Client: How does a nanobody grip a helix and loops that mix small side chains, exposed backbone and scattered charges? My target is a putative Fe-Mo cluster-binding NifX family protein from Hyphomicrobiales.

Target sequence: MNTLLAIPSKAPGGLDASPSAHFGHCDAFTLVALHDGKIENTSVVPVPEHSKGGCMVPVNLLASHGVTAIAAGGMGQRPLLGFLQVGIKPYFTGAHGSVAEVVSAFIAGGLQQFGQDSCCCGDDSH

Starting nanobody: QVQLQESGGGLVQAGGSLRLSCAASGNTSIIYAIGWYRQAPGKEREFVAAITREGIPAYADSVKGRFTISRDNAKNTVYLQMNSLKPEDTAVYYCASQFKDYWGQGTQVTVSS

Predicted starting complex, target first:
């Protein structure tokens, strides 16, 4: 199973970075390529400072990079529906101290997946 | 095929410690992560901690600062050190490979008040 997992991250991004609590207010996305749970590659996609399109700009950015899953502390209903519409599976991280810890929990299968009927807890609902 | 076997469960008083082991055998080359899960009676199985082959750990909020996961690659064994145990930690503890593909049989942990 091939997964490109995105994690909203504080600068500078990467596995050692802190996850961002808010999907729409992160500095970058850390992208982790997985094959059957094996970490194959890690990269960082900066979020443009001039981006003002709200929740859909990051959704389209991640889709254009081939992201298949996102793990975030929370997100509003609009970005949740946006991810589902473009085929990116959203997961709830809970509280983790680093991006690497989020990835570990994801690979274990320990993150809860949001569905279309799931309640969103993120501040980006506005 | 992969087999996982938990050990180290038992009865302990609140504030005490236990160390669980998850030994992997068979085709262990396909194991990229091991996670610990627990299930109390009448509750859903919940994530506790995980560690990747690279040694990157993760913990549920309820156990952070109390539990430590580690691995010994030479023995194909993952350990869960559980300190400052609370009665709410009482559960059957299971280990599983990445994405819950393979499960152990579970080991009972009982924390008395």
């Amino acid at each position: 199973m091939n997964t490109l997992l995105a994690i909203p991250s504080k600068a500078p991004g990467g596995l050692d970075a802190s996850p961002s609590a808010h999907f729409g207010h992160c500095d970058a996305f850390t992208l982790v390529a997985l094959h059957d749970g094996k970490i194959e590659n890690t990269s960082v996609v900066p979020v443009p400072e001039h981006s003002k399109g709200g929740c859909m700009v990051p959704v389209n950015l991640l889709a254009s990079h081939g992201v298949t899953a996102i793990a975030a502390g929370g997100m509003g209903q609009r970005p949740l529906l946006g991810f589902l519409q473009v085929g990116i599976k959203p997961y709830f991280t809970g509280a983790h101290g680093s991006v690497a810890e989020v990835v570990s929990a994801f690979i274990a299968g320990g993150l809860q997946q949001f569905g279309q009927d799931s309640c969103c807890c993120g501040d980006d609902s506005h | 095929q992969v087999q996982l076997q938990e050990s180290g469960g038992g009865l302990v008083q609140a504030g005490g410690s236990l160390r669980l082991s998850c030994a992997a055998s068979g085709n262990t080359s396909i194991i990229y992560a091991i996670g610990w899960y627990r299930q109390a009676p009448g509750k859903e199985r919940e994530f506790v901690a995980a560690i990747t082959r690279e040694g990157i750990p993760a913990y549920a909020d309820s156990v952070k600062g109390r539990f430590t996961i580690s691995r010994d690659n030479a023995k194909n064994t993952v350990y869960l050190q559980m300190n400052s145990l609370k009665p709410e930690d009482t559960a059957v503890y299971y280990c599983a490979s990445q994405f819950k593909d393979y499960w152990g049989q579970g080991t009972q942990v009982t924390v008395s008040s």

Consultant: Such surfaces generally call for close fit and satisfied polar groups. All structures and binding effects here are predicted; none are measured. Numbering is sequential along each chain, not an antibody scheme. Every swap is on the binder, and each variant is compared with the working design, the best so far.

Client: With A to V at position 33 and Y to N at position 59, would binding suffer?

Consultant: Yes, severely, the predictions say. A33 in CDR1 rests on target I107, while Y59 in CDR2 grazes target H96. The variant has no reliable pose. Valine may crowd I107, but either swap could be responsible.

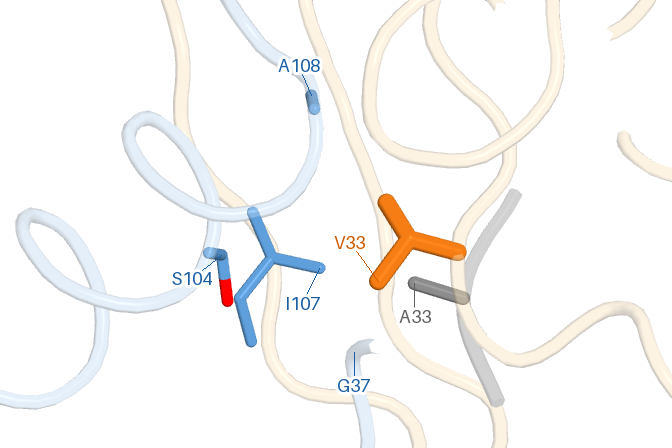
A to V at position 33 near target S104, I107 and A108, with the old side chain gray, the new orange and target residues blue. Dashes in these pictures mark polar contacts in a single prediction; some don't hold up in repeat predictions, and the text doesn't count them.

Client: Gain, loss or no change from I to T at position 56 with P to S at position 57?

Consultant: A large predicted loss, with no convincing pose. In CDR2, I56 covers target A100 and its backbone hydrogen-bonds to target S104; P57 brushes target E101 and S104. Reduced hydrophobic cover or a looser backbone could explain it.

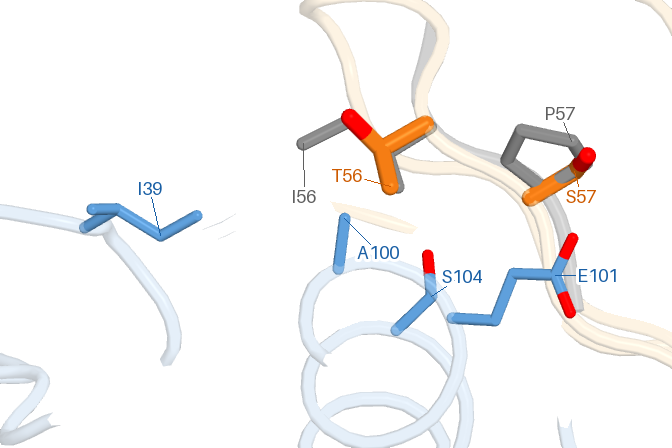
The swaps at 56 and 57, overlaid on the earlier pose near target A100, E101 and S104.

Client: Is binding diminished by I to R at position 51?

Consultant: Yes, greatly, in the model, which finds no dependable pose. I51 hardly reaches target S104. This position usually faces the nanobody's core, where a charge could disturb CDR2.

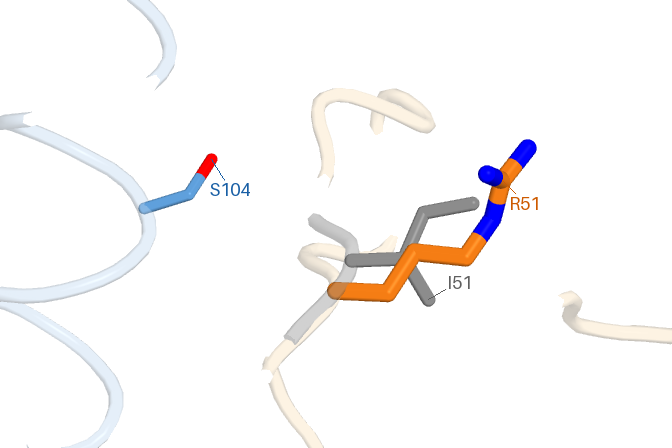
I to R at position 51 near target S104.

Client: Does P to S at position 57 alone improve binding, or is it a liability?

Consultant: It's a major predicted liability, enough by itself to leave the pose uncertain. Proline's contacts are light, so its ring may matter more for shaping CDR2.

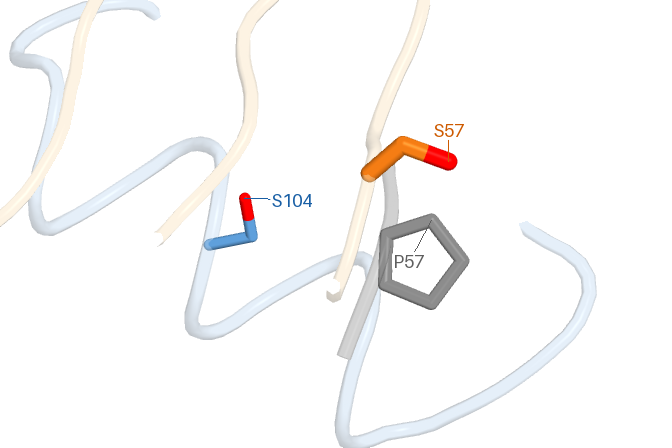
P to S at position 57 near target S104.

Client: How would F to I at position 99 change the interaction?

Consultant: It is expected to weaken it sharply. F99 in CDR3 lies against target G37, F106 and I107, with a backbone-to-backbone hydrogen bond to I107. Isoleucine yields no trustworthy pose, suggesting that hydrophobicity cannot replace the flat ring.

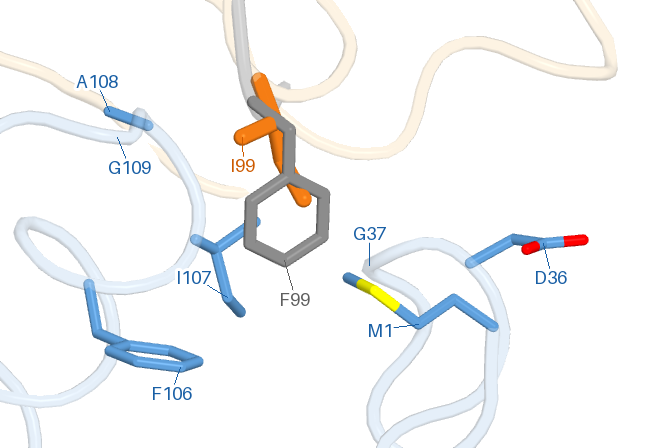
F to I at position 99, overlaid on the earlier pose near target G37, F106 and I107.

Client: Would binding suffer with E to P at position 54?

Consultant: Yes, it is predicted to. E54's faint contact with target I39 disappears, and binder A58 loses target S104. Proline may bend CDR2 unfavorably.

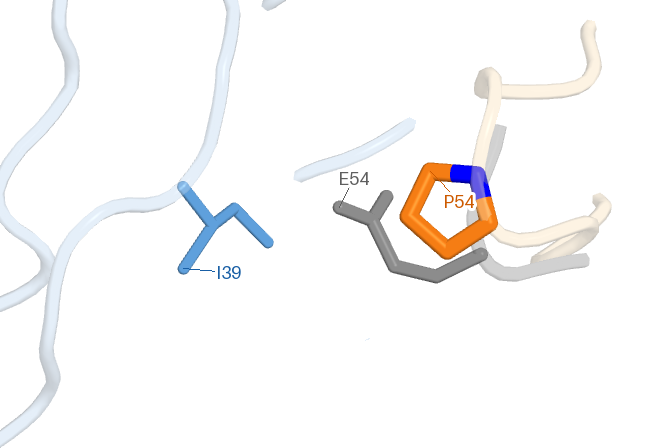
E to P at position 54 near target I39.

Client: Gain or loss from Y to H at position 32 with P to R at position 57?

Consultant: A computed loss. H32 keeps tyrosine's contacts with target D36, G37 and K38, and R57 stays as peripheral as proline. Binder I56 even adds packing on target S104, and binder Q98 a hydrogen bond to target D36, so the contacts don't explain it.

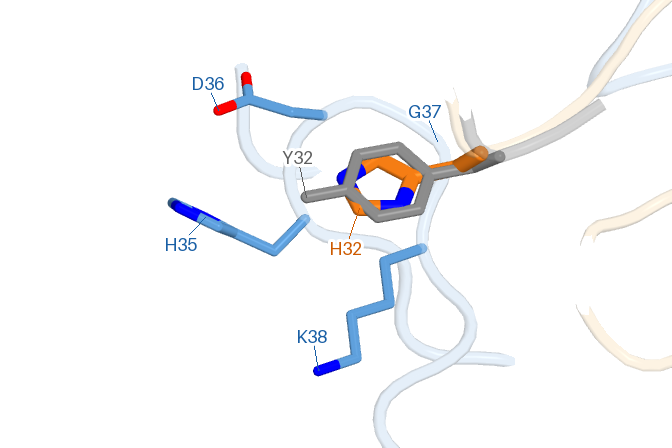
Y to H at position 32 near target D36, G37 and K38.

Client: Is binding diminished by T to I at position 52?

Consultant: No, it is predicted to be enhanced. T52 in CDR2 meets target S104; isoleucine keeps that contact and reaches target I107. The added hydrophobic packing plausibly outweighs binder F47 losing target A105. This becomes the working design.

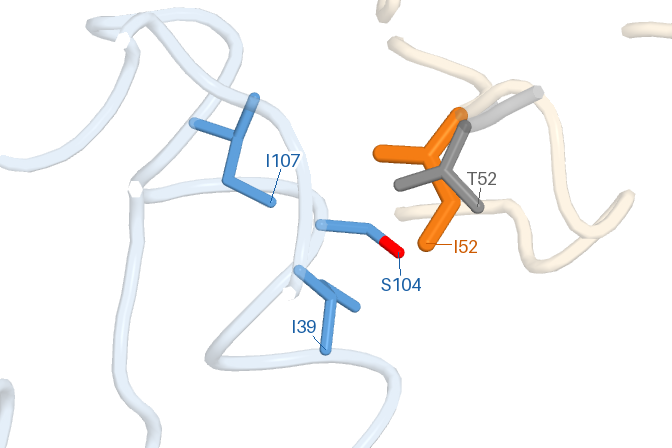
T to I at position 52 near target S104 and I107.

Client: Does K to R at position 100 help, or is it a liability?

Consultant: Neither; it's about neutral in the model. K100 in CDR3 contacts target G109 and hydrogen-bonds to its backbone, whereas arginine only skims target A108 and G109. A bond from binder K64 to target A95's backbone may compensate. K100 stays.

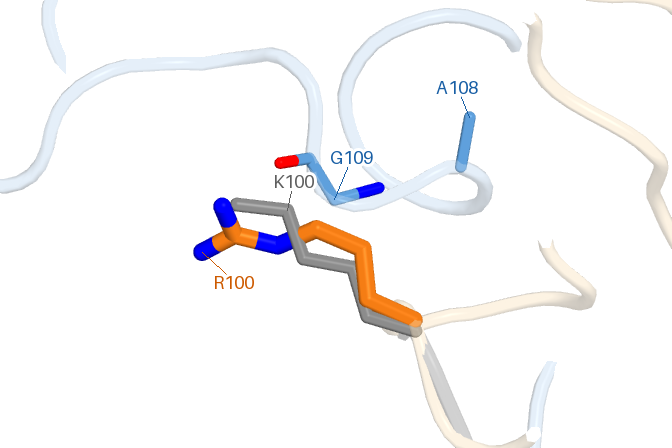
K to R at position 100 near target A108 and G109.

Client: How would Q to F at position 98 with F to Y at position 99 change things?

Consultant: They would greatly weaken predicted binding. Both original residues touch target I107, and the variant has no reliable pose. Extra bulk or the added hydroxyl may fit poorly there.

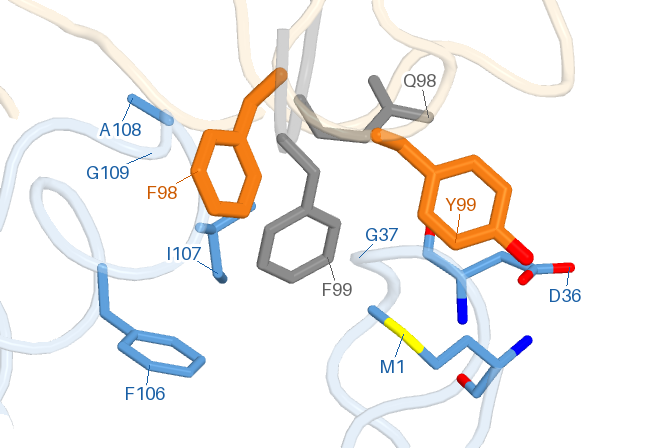
The swaps at 98 and 99, overlaid on the earlier pose near target G37, F106 and I107.

Client: If we swap I to S at position 30, would binding suffer?

Consultant: No, it is expected to hold steady. Neither side chain at this CDR1 position keeps contact with the target, though binder K64 again bonds to target A95. The working design stands.

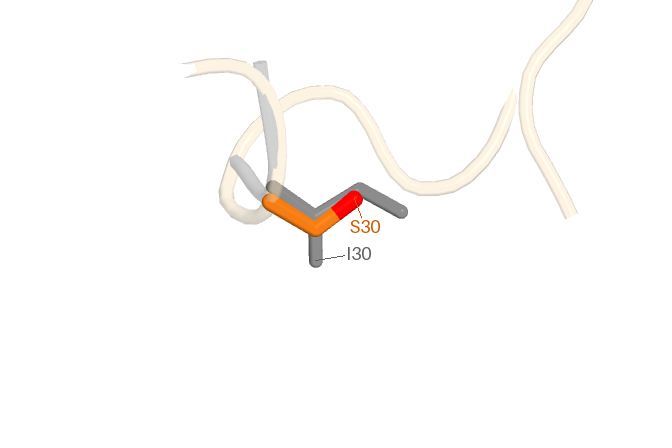
I to S at position 30, with no target residue close enough to draw.

Client: Gain, loss or no change from F to R at position 99?

Consultant: A large computed loss. The ring's packing on target G37, F106 and I107 vanishes, and the backbone bond shifts to target A108. Binder Y32 and A33 gain contacts while K100 loses packing, suggesting the nanobody slips without its nonpolar anchor.

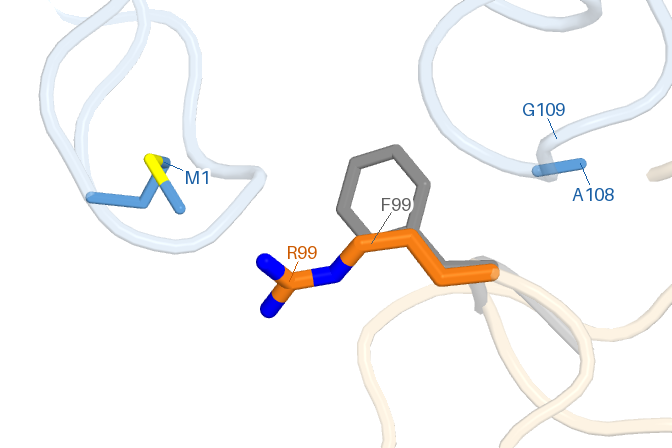
F to R at position 99 near target M1, A108 and G109, with the old binder overlaid on the new pose.

Client: Is binding diminished by I to S at position 30 with D to K at position 101?

Consultant: No, the prediction improves. Neither position steadily touches the target before or after, but binder F47 regains target A105 and K64 bonds to target A95. Since S30 alone is neutral, K101 in CDR3 probably contributes, perhaps through its reversed charge, though it is untested alone. Both swaps join I52 in the working design.

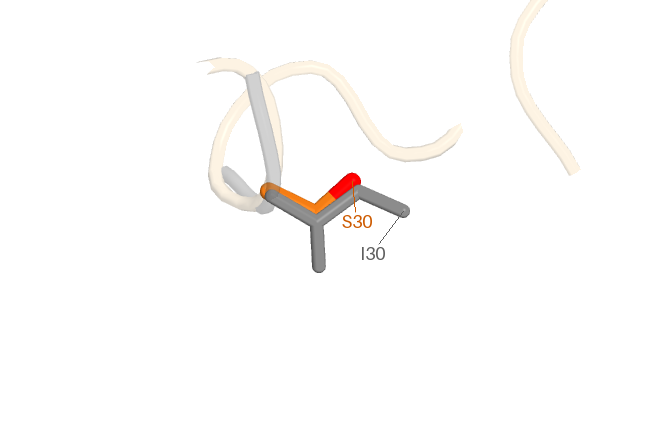
I to S at position 30, with no target residue within drawing range.

Client: Are I to Y at position 56 and A to F at position 58 an improvement or a liability?

Consultant: A serious predicted liability. Y56 preserves isoleucine's contacts, while F58 keeps target E101 and A105 but trades S104 for V102. Binder Y32 and Q98 lose target D36, and K64 loses A95. The rings may lever the binder out of place.

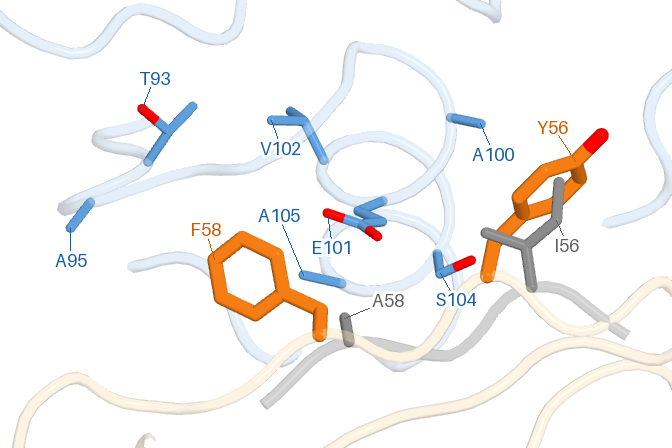
The swaps at 56 and 58 near target A100, E101, V102, S104 and A105.

Client: How would S to D at position 29 change the interaction?

Consultant: It likely wouldn't, by the predictions. Neither residue engages the target from this part of CDR1, so the charge seems tolerated. S29 stays.

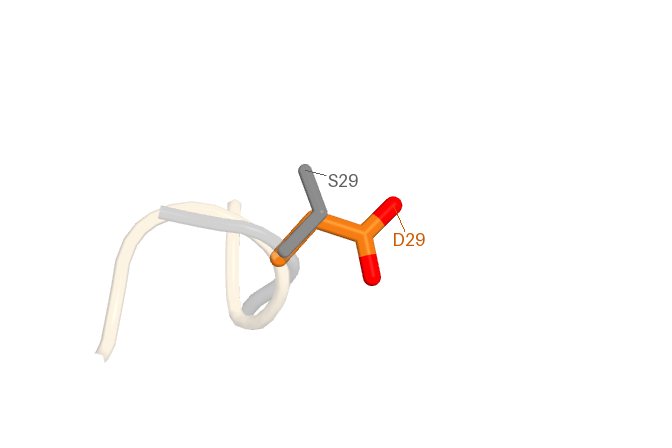
S to D at position 29, with no target residue close enough to draw.

Client: Would binding suffer with A to R at position 50 and F to Y at position 99?

Consultant: Yes, heavily, with no credible pose predicted. A50 in CDR2 sits just off target S104 and A108, perhaps leaving arginine no room. F99, now also touching target M1, may resist a hydroxyl, but tyrosine is never tested alone.

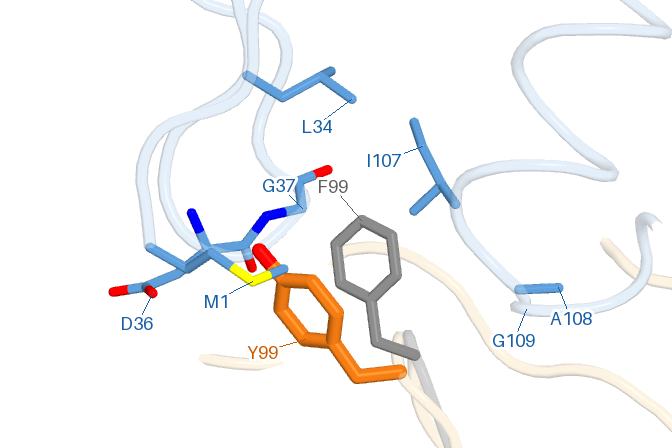
F to Y at position 99, overlaid on the earlier pose near target M1, G37 and I107.

Client: Gain or loss from I to L at position 56 with S to D at position 97?

Consultant: A large modelled loss, and the pose becomes uncertain. I56 covers target A100 and E101, and S97 in CDR3 grazes target A108. Altered branching or a charge beside the helix could be responsible.

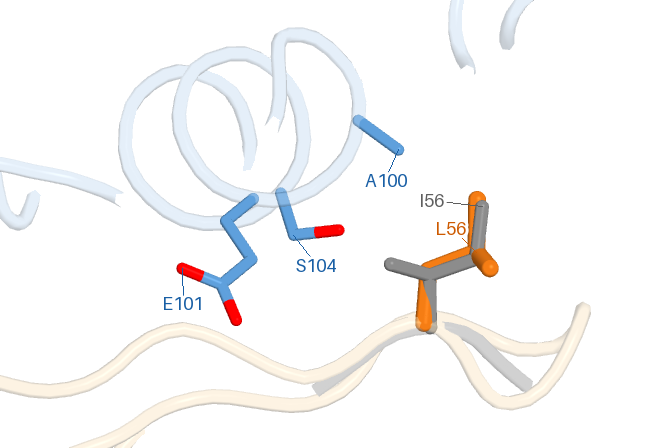
I to L at position 56 near target A100, E101 and S104.

Client: Is binding diminished by E to R at position 54 with Y to I at position 59?

Consultant: Yes, predicted binding falls. R54 lies more firmly against target I39 than glutamate does, and I59 brushes target H96 as tyrosine does. These contacts leave the decline unexplained.

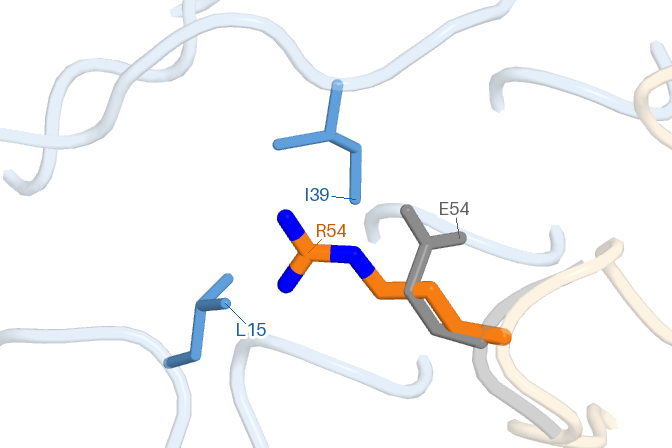
E to R at position 54 near target L15 and I39.

Client: Which design is best overall?

Consultant: The one with S30, I52 and K101. It has a confident modelled interface and far better predicted binding than the start.

Final nanobody: QVQLQESGGGLVQAGGSLRLSCAASGNTSSIYAIGWYRQAPGKEREFVAAIIREGIPAYADSVKGRFTISRDNAKNTVYLQMNSLKPEDTAVYYCASQFKKYWGQGTQVTVSS

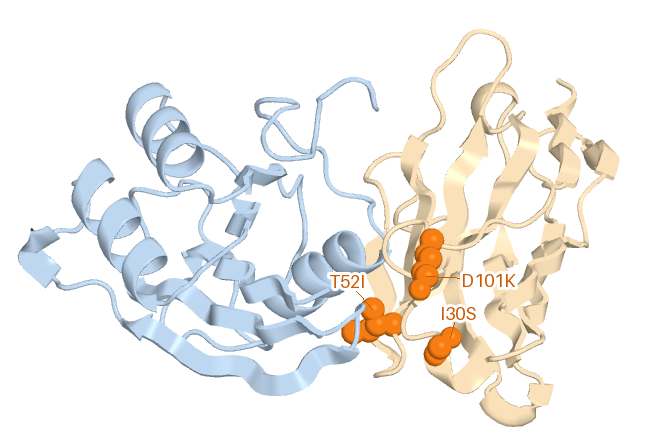
The final complex, with the target pale blue, the binder pale orange and side chains differing from the start as orange spheres.

Client: What does this target want from a binder?

Consultant: The predictions favor nonpolar cover around target I107, from binder F99, I52 and small A33, with Q98 alongside. Along the same helix, they favor keeping binder I56, P57 and compact A58, with F47 on target A105 and G110. Binder Y32 covers the target loop around G37, while Y37, K64, Q98 and K100 hydrogen-bond to target backbone. Away from the contact, positions 29 and 30 tolerate polar residues, and K101 is favored alongside S30.

They argue against replacing F99 or P57, putting a charge at 51 or placing proline at 54. Extra bulk at 33, 50, 56 or 58 also looks risky, though that evidence comes only from paired swaps.